User: The target is an Ax21 family sulfation-dependent quorum factor from Xanthomonadales.

Target sequence: MKRTLLALALTAALPFAAQASELSYNYIEGGYSRVSGSPKVDGWGLKGSVALGSNFHAFGGYTQYDVSRSNIDIDYWNLGVGYNHSLGQNADLVARVAYQRAKVSGFSSLDGWFTEVGVRGMLTPNFEGYIFAGYENGDDIDSEFYGRVGAQYKFTPNFGLVADVKFVDGDQEYFIGPRISF

Starting minibinder: DRVEEMRRIMELMLETLEEAAGEGNPVAKEALRFVRRFERKFGKWSPFQLAVPFAQALAAFQEFLEDEARAAQ

Here is the predicted structure of the unmutated complex.
């Protein structure tokens, strides 16, 4: 009888333990981006991810940037897939590839791809850090390497705040916004 | 073709602004800074990395053209 109750309690706890996974690939995230330098280029965007089994995920996003004191904007999209591999209890190796597109108002779109490899890890139970190195290209032009570092603080298992910096060709892009994980 | 469209626009902006800046136009001098920054990035590429300096250059050029239009009245 006591072993049956223990087994039942352990079985009931498994869904909560799975739901408490700290490196989710199921999330929606939105926020503010700013590009270094002037005139000011900043914008708002949405990003999403969905797990495809244990080791893969699909992801995408859209951001609209505005150039300060003008009617010029940039629409940016990406859509891709990723591979995630556990490196232990608190860290994942991640590799991603995506199609991306940028359109400056009034002009033709610029299409390209990016790929990145990096790690995500929980530094504490509520604090994730990540670092990526990547490579992006477009329409028959040379590619650029980039770096990206970021963090998430989880106020709850399902709600956190993300901050992210991308470094490419001497420029930085900053991002901050909420993430809802599920 | 999309890159070539941007190249032609860049060359037009450079030609126009270099002439006006050489005549001492301060708005043209400032706009030329942004267009030359875009020129340095042209040929190095990601969609976002090229789009941002291009958009910044366009905004500065637009301001120059608006200033020229006001001066012509």
């Amino acid at each position: 009888m006591k072993r049956t109750l223990l087994a039942l309690a352990l079985t009931a706890a498994l869904p909560f333990a799975a739901q408490a996974s700290e490196l989710s690939y199921n999330y929606i995230e939105g926020g503010y981006s700013r590009v270094s330098g002037s005139p000011k280029v900043d914008g708002w965007g949405l990003k999403g991810s969905v797990a495809l089994g244990s080791n893969f995920h699909a992801f995408g996003g859209y951001t609209q940037y505005d150039v300060s004191r003008s009617n010029i904007d940039i629409d940016y999209w990406n859509l891709g897939v990723g591979y995630n591999h556990s490196l232990g209890q608190n860290a994942d190796l991640v590799a991603r590839v995506a199609y991306q597109r940028a359109k400056v108002s009034g002009f033709s779109s610029l299409d390209g791809w990016f790929t990145e490899v990096g790690v995500r890890g929980m530094l504490t139970p509520n604090f994730e850090g990540y670092i990526f190195a990547g490579y992006e290209n477009g329409d028959d032009i040379d590619s650029e390497f980039y770096g990206r570092v970021g963090a998430q603080y989880k106020f709850t298992p399902n709600f956190g705040l993300v901050a992210d910096v991308k470094f490419v060709d001497g420029d930085q892009e900053y991002f901050i916004g909420p993430r809802i994980s599920f | 073709d999309r890159v070539e469209e941007m190249r032609r626009i860049m060359e037009l902006m450079l030609e126009t602004l270099e002439e006006a800046a050489g005549e001492g136009n301060p708005v043209a001098k400032e706009a030329l800074r942004f267009v030359r920054r875009f020129e340095r990035k042209f040929g190095k590429w990601s969609p976002f990395q090229l789009a941002v300096p291009f958009a910044q250059a366009l905004a500065a050029f637009q301001e120059f053209l608006e200033d020229e239009a006001r001066a012509a009245q």

Expert: All structures and binding changes discussed here are computational predictions, not laboratory measurements.

User: What happens with Ile9Tyr and Gln62Phe in the binder?

Expert: The variant underperforms in silico, so the starting design remains the baseline. Ile9 in helix 1 rests against target Phe107, and Gln62 in helix 3 hydrogen-bonds to target Asn71. With both turned aromatic, the binder cannot be placed reliably, and neither edit can be singled out.

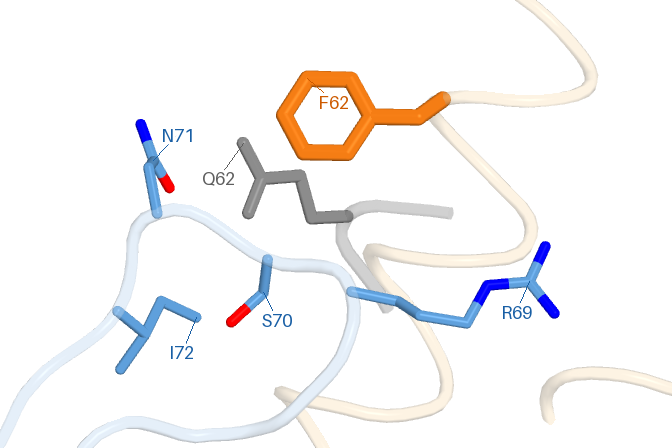
Gln62Phe overlaid on the baseline pose near target Asn71 and Ile72, with the old side chain gray, the new orange and target residues blue. Each close-up shows one of several predicted models, with close polar atoms joined by dashes; the text counts only contacts that most of the models share.

User: What about Gln56Ile, in helix 3?

Expert: It is predicted to bind far better and becomes the baseline. Isoleucine gives up glutamine's hydrogen bond to the backbone of target Pro39 but still packs against Pro39 and Val41, a nonpolar patch that plausibly suits it. Elsewhere, binder Arg37 gains a hydrogen bond to the backbone of target Ser38, and binder Phe48 reaches target Ile74.

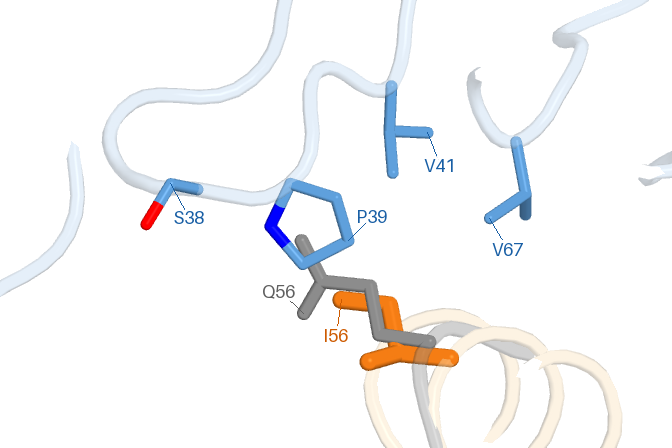
Gln56Ile beside target Ser38, Pro39 and Val41.

User: And Ile56Leu?

Expert: The calculation strongly disfavors it. Leucine touches the same target residues, Pro39 and Val41, but binder Arg37 loses its hydrogen bond. Hydrophobicity alone seems insufficient, and isoleucine's branching close to the backbone may matter.

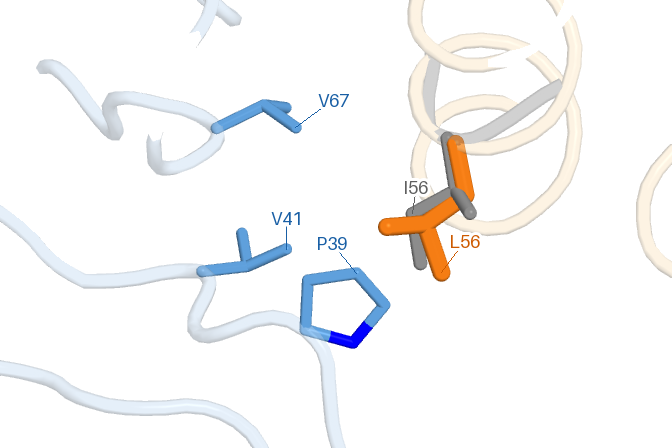
Ile56Leu beside target Pro39, Val41 and Val67.

User: How do Ala55Trp and Ile56Ser fare together?

Expert: The modelled interface deteriorates sharply. Ala55 normally sits against target Ile74 and Val104. Tryptophan may crowd that spot while serine gives up Ile56's nonpolar packing, but the variant has no dependable pose to confirm either idea.

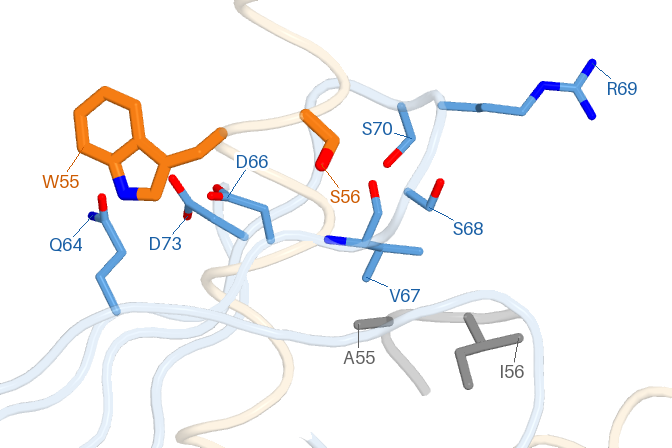
Ala55Trp and Ile56Ser overlaid on the baseline pose near target Asp66, Val67 and Ser68.

User: What does Gly43Ala do?

Expert: It is predicted to bind worse. Gly43, in the loop before helix 3, grazes target Asp142, and alanine brushes both that residue and target Ile141. Such marginal contacts do not explain the decline.

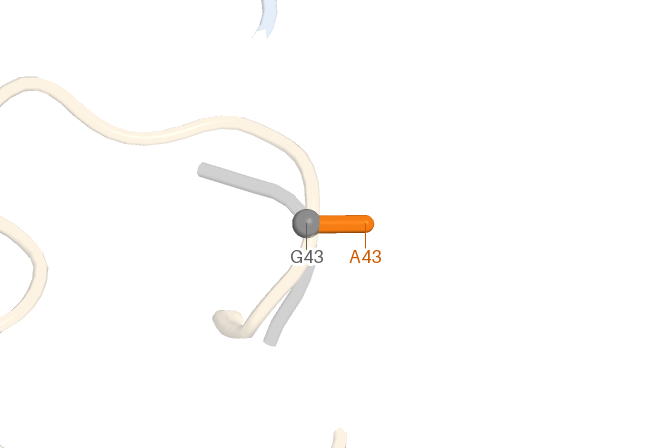
Gly43Ala, with no target residue close enough to be drawn.

User: And Leu58Ser, in helix 3?

Expert: This edit is predicted to be roughly neutral and is not carried forward. Serine loses leucine's packing against target Phe107, but binder Met6 picks up contact with that ring, which may compensate.

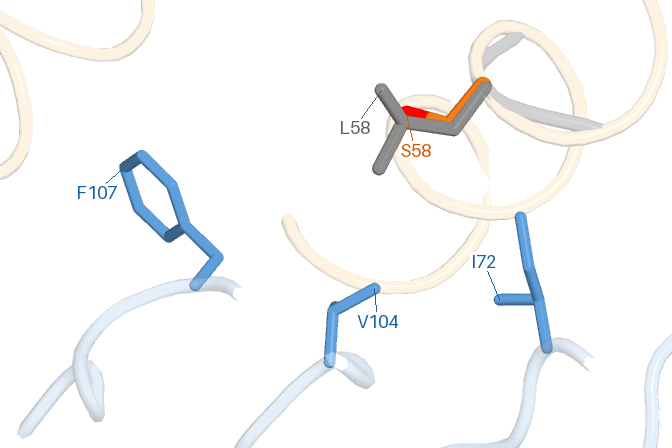
Leu58Ser near target Ile72, Val104 and Phe107.

User: What about Pro47Asp with Ala51Leu?

Expert: The pair underperforms badly in silico. Pro47, at the start of helix 3, nestles among target residues including Gln100, Ala102, Leu110 and Asp111, while Ala51 lightly touches target Ile74, Ala102, Val104 and Leu110. Aspartate could repel Asp111 and leucine could be too bulky, though the variant's placement is uncertain.

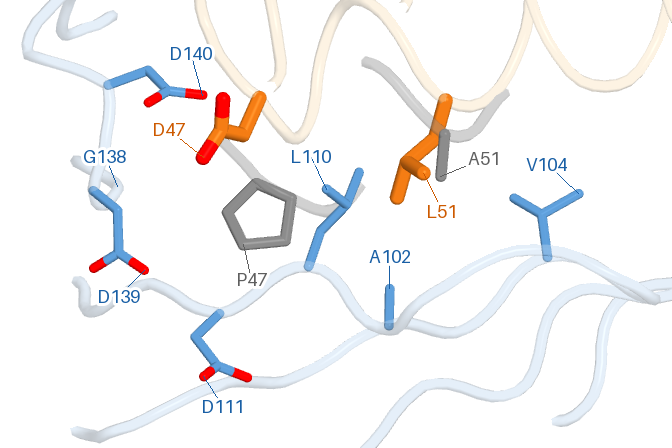
Pro47Asp and Ala51Leu near target Ala102, Val104, Leu110 and Asp111.

User: How does Ala55Leu do alone?

Expert: It is predicted to be highly deleterious, and no reliable pose emerges. As with the tryptophan variant, this suggests that the space against target Ile74 and Val104 fits only a small side chain.

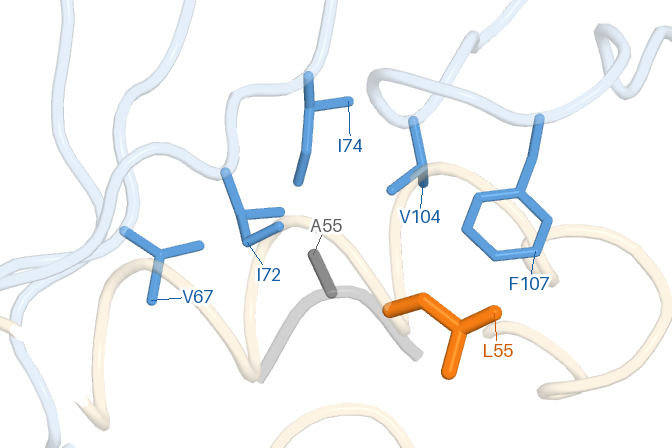
Ala55Leu overlaid on the baseline pose near target Ile72, Ile74 and Val104.

User: And Arg37Val, in helix 2?

Expert: Predicted binding is far worse. Valine cannot replace arginine's hydrogen bond to the backbone of target Ser38 and makes no lasting contact. Binder Phe48 and Val52 also lose touch with target Ile74 and Val35, respectively, so the arginine may help seat helix 3.

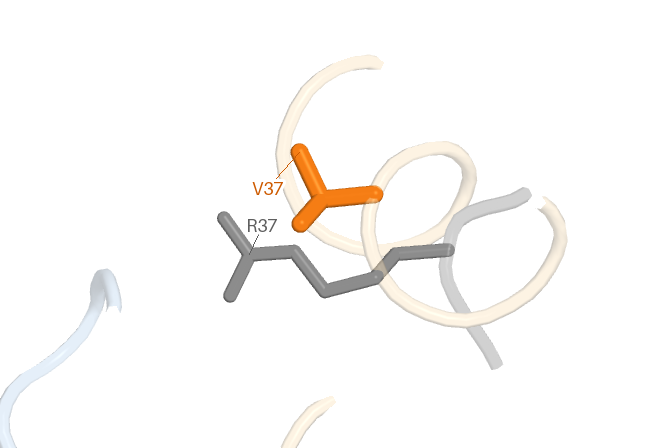
Arg37Val, with the old binder overlaid on the new pose and no target residue close enough to be drawn.

User: What comes of Arg2Lys with Ser46Asn?

Expert: The modelled interface deteriorates. In helix 1, lysine trades arginine's contact with target Ser108 for one with Ser109 and a salt bridge to Asp111. In the loop, asparagine keeps serine's hydrogen bond to target Glu136. Binder Phe48 loses contact with target Ile74, which may contribute, but the responsible edit is unclear.

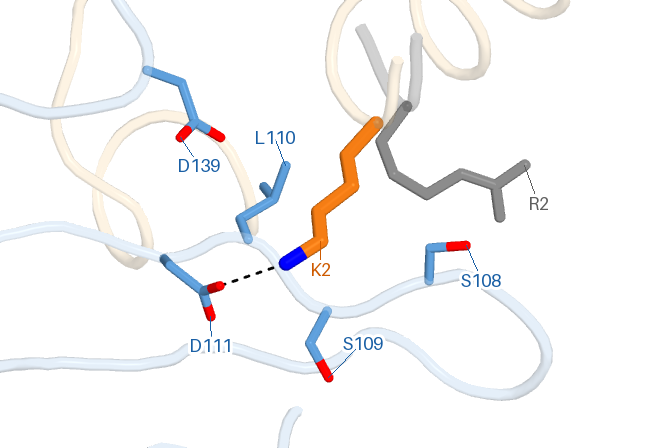
Arg2Lys near target Ser108, Ser109 and Asp111.

User: And Arg37His with Phe48Ala?

Expert: This variant is heavily disfavored by the calculation and has no trustworthy pose. Phe48 in helix 3 normally lies against target Val35, Tyr65, Ile74, Tyr76 and Glu173. Removing its ring probably leaves a gap, although replacing Arg37 could be costly by itself.

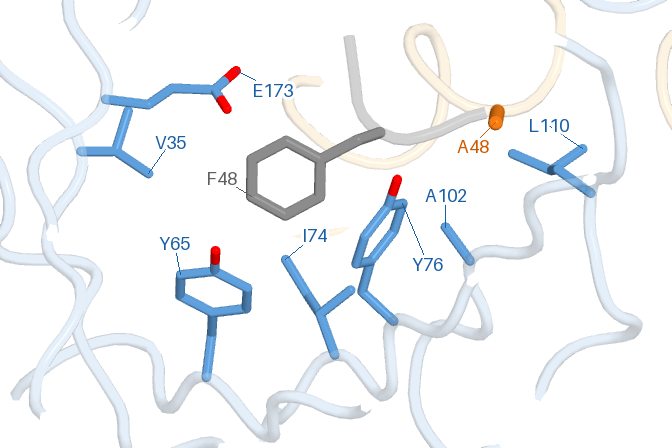
Phe48Ala overlaid on the baseline pose near target Val35, Tyr65, Ile74 and Tyr76.

User: What about Arg2Lys with Phe54Asn?

Expert: The pair is predicted to bind much worse, and its arrangement on the target is unresolved. Phe54 in helix 3 covers target Val104 and Phe107, a greasy surface that asparagine would probably suit poorly. Its effect cannot be separated from that of Arg2Lys.

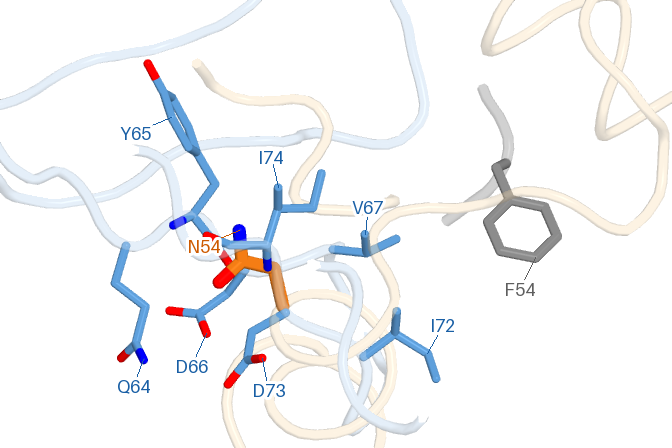
Phe54Asn overlaid on the baseline pose near target Tyr65, Val67 and Ile74.

User: How does Arg2Pro fare?

Expert: It outperforms the baseline in silico and is carried forward with Ile56. Where arginine packs only against target Ser108, proline also meets Ser109 and Leu110. Proline is often tolerated at the start of a helix, and its compact ring may fit this surface well.

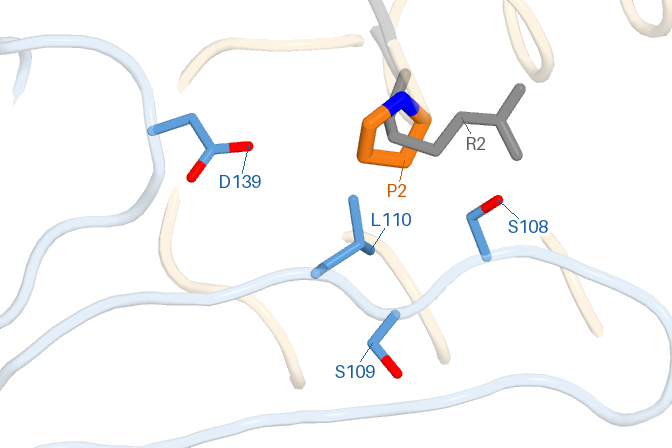
Arg2Pro beside target Ser108, Ser109 and Leu110.

User: And Phe48Tyr?

Expert: The edit is predicted to be strongly deleterious. Tyrosine adds only a hydroxyl, yet the binder no longer settles convincingly. The site around target Val35, Tyr65, Ile74 and Tyr76 may lack room for that polar group.

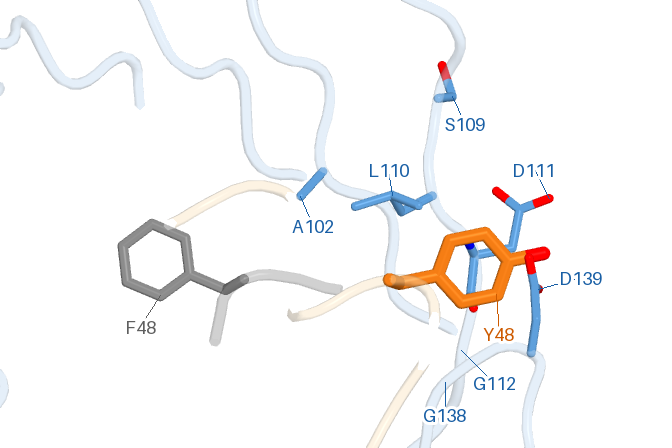
Phe48Tyr overlaid on the baseline pose near target Ala102, Leu110 and Asp111.

User: What does Ser46Tyr do?

Expert: It underperforms by a wide margin in silico. The small serine lies against target Glu136 and hydrogen-bonds to it. A large ring may not fit there, though the new geometry is too uncertain to tell.

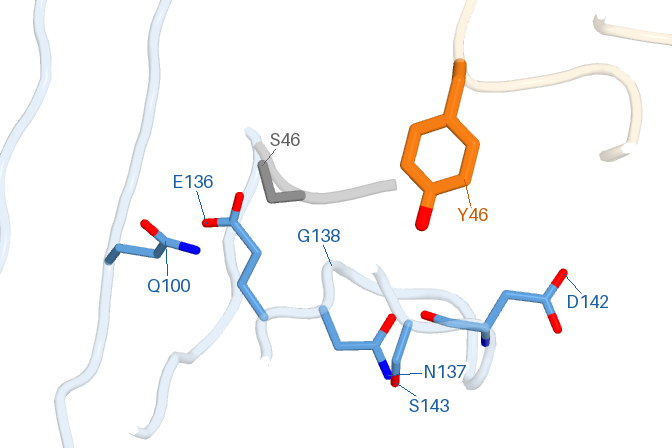
Ser46Tyr overlaid on the baseline pose near target Gln100, Glu136 and Asn137.

User: What about Gly43His with Leu58Ile?

Expert: The modelled interface improves, and both edits join the baseline. Histidine skims target Asp142, where glycine by this point has no consistent contact. Isoleucine keeps leucine's packing against target Ile72 and Phe107. These small differences neither explain the gain nor show which edit supplies it.

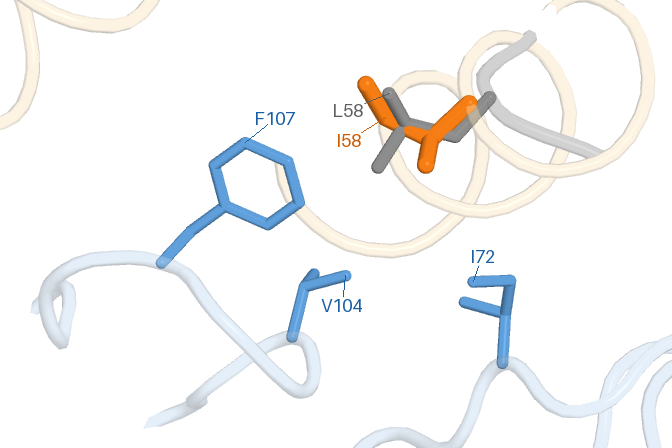
Leu58Ile beside target Ile72, Val104 and Phe107.

User: How does Phe48Tyr behave on this baseline?

Expert: It is again predicted to bind far worse. Tyrosine hydrogen-bonds to target Glu173 and touches Val168 but abandons Val35, Tyr65, Ile74 and Tyr76. Binder Gln49 also loses its own bond to Glu173. The new hydrogen bond apparently cannot repay those losses.

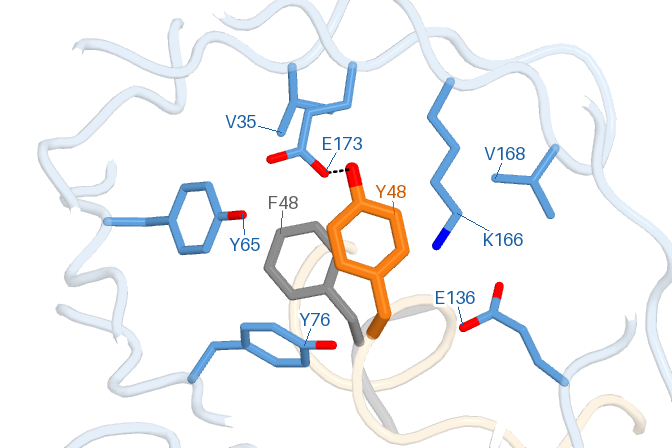
Phe48Tyr near target Tyr65, Tyr76, Val168 and Glu173.

User: And Val3Met with Phe34Ala?

Expert: The calculation disfavors the pair. Val3 in helix 1 only grazes target Leu110, Phe34 in helix 2 leans on target Pro39, and neither replacement holds a contact. Binder Arg37 also loses its bond to target Ser38. New contacts, including binder Trp45 with target Asp169, seem not to compensate.

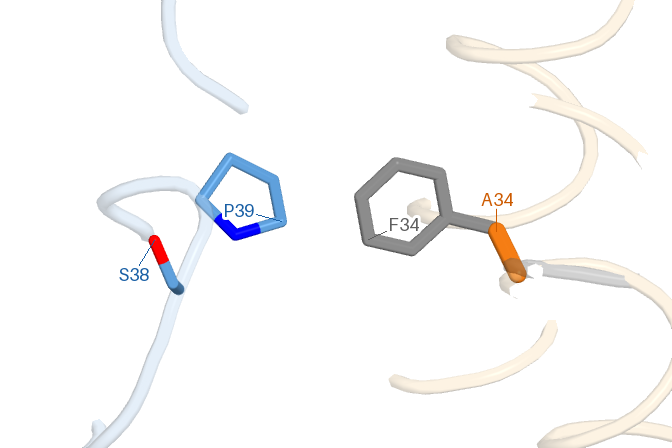
Phe34Ala near target Ser38 and Pro39.

User: Which design is best overall?

Expert: The one carrying Arg2Pro, Gly43His, Gln56Ile and Leu58Ile, which is predicted to bind far better than the start, with a confidently modelled interface.

Its sequence: DPVEEMRRIMELMLETLEEAAGEGNPVAKEALRFVRRFERKFHKWSPFQLAVPFAIAIAAFQEFLEDEARAAQ

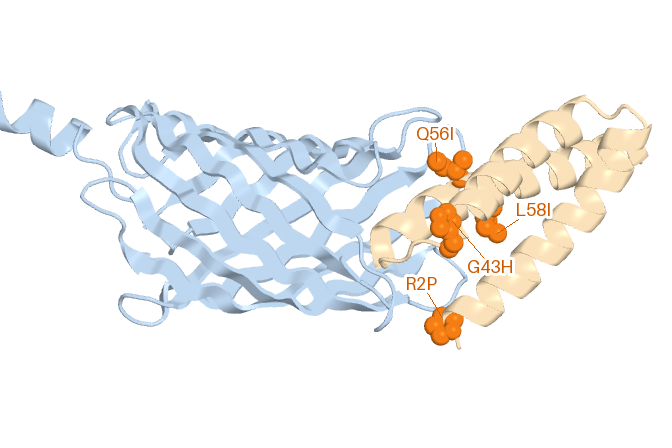
The final complex, with the target pale blue, the binder pale orange and side chains that differ from the start as orange spheres.

User: What does this target want from a binder?

Expert: The predictions favor a closely fitted, mostly nonpolar face on helix 3, laid against the target's strands. That means phenylalanine at 48 against target Val35, Tyr65, Ile74 and Tyr76, a small alanine at 55 against target Ile74 and Val104, and isoleucine at 56 against target Pro39 and Val41. Binder Pro47 and Phe54 also look important, though they are changed only in paired edits. Position 58 is more tolerant.

Around this core, the calculations favor proline at 2 beside target Ser108 to Leu110, arginine at 37 reaching the backbone of target Ser38, and a small polar residue at 46 beside target Glu136. They argue against bulk at 46 or 55, valine at 37, and even the seemingly conservative tyrosine at 48 or leucine at 56.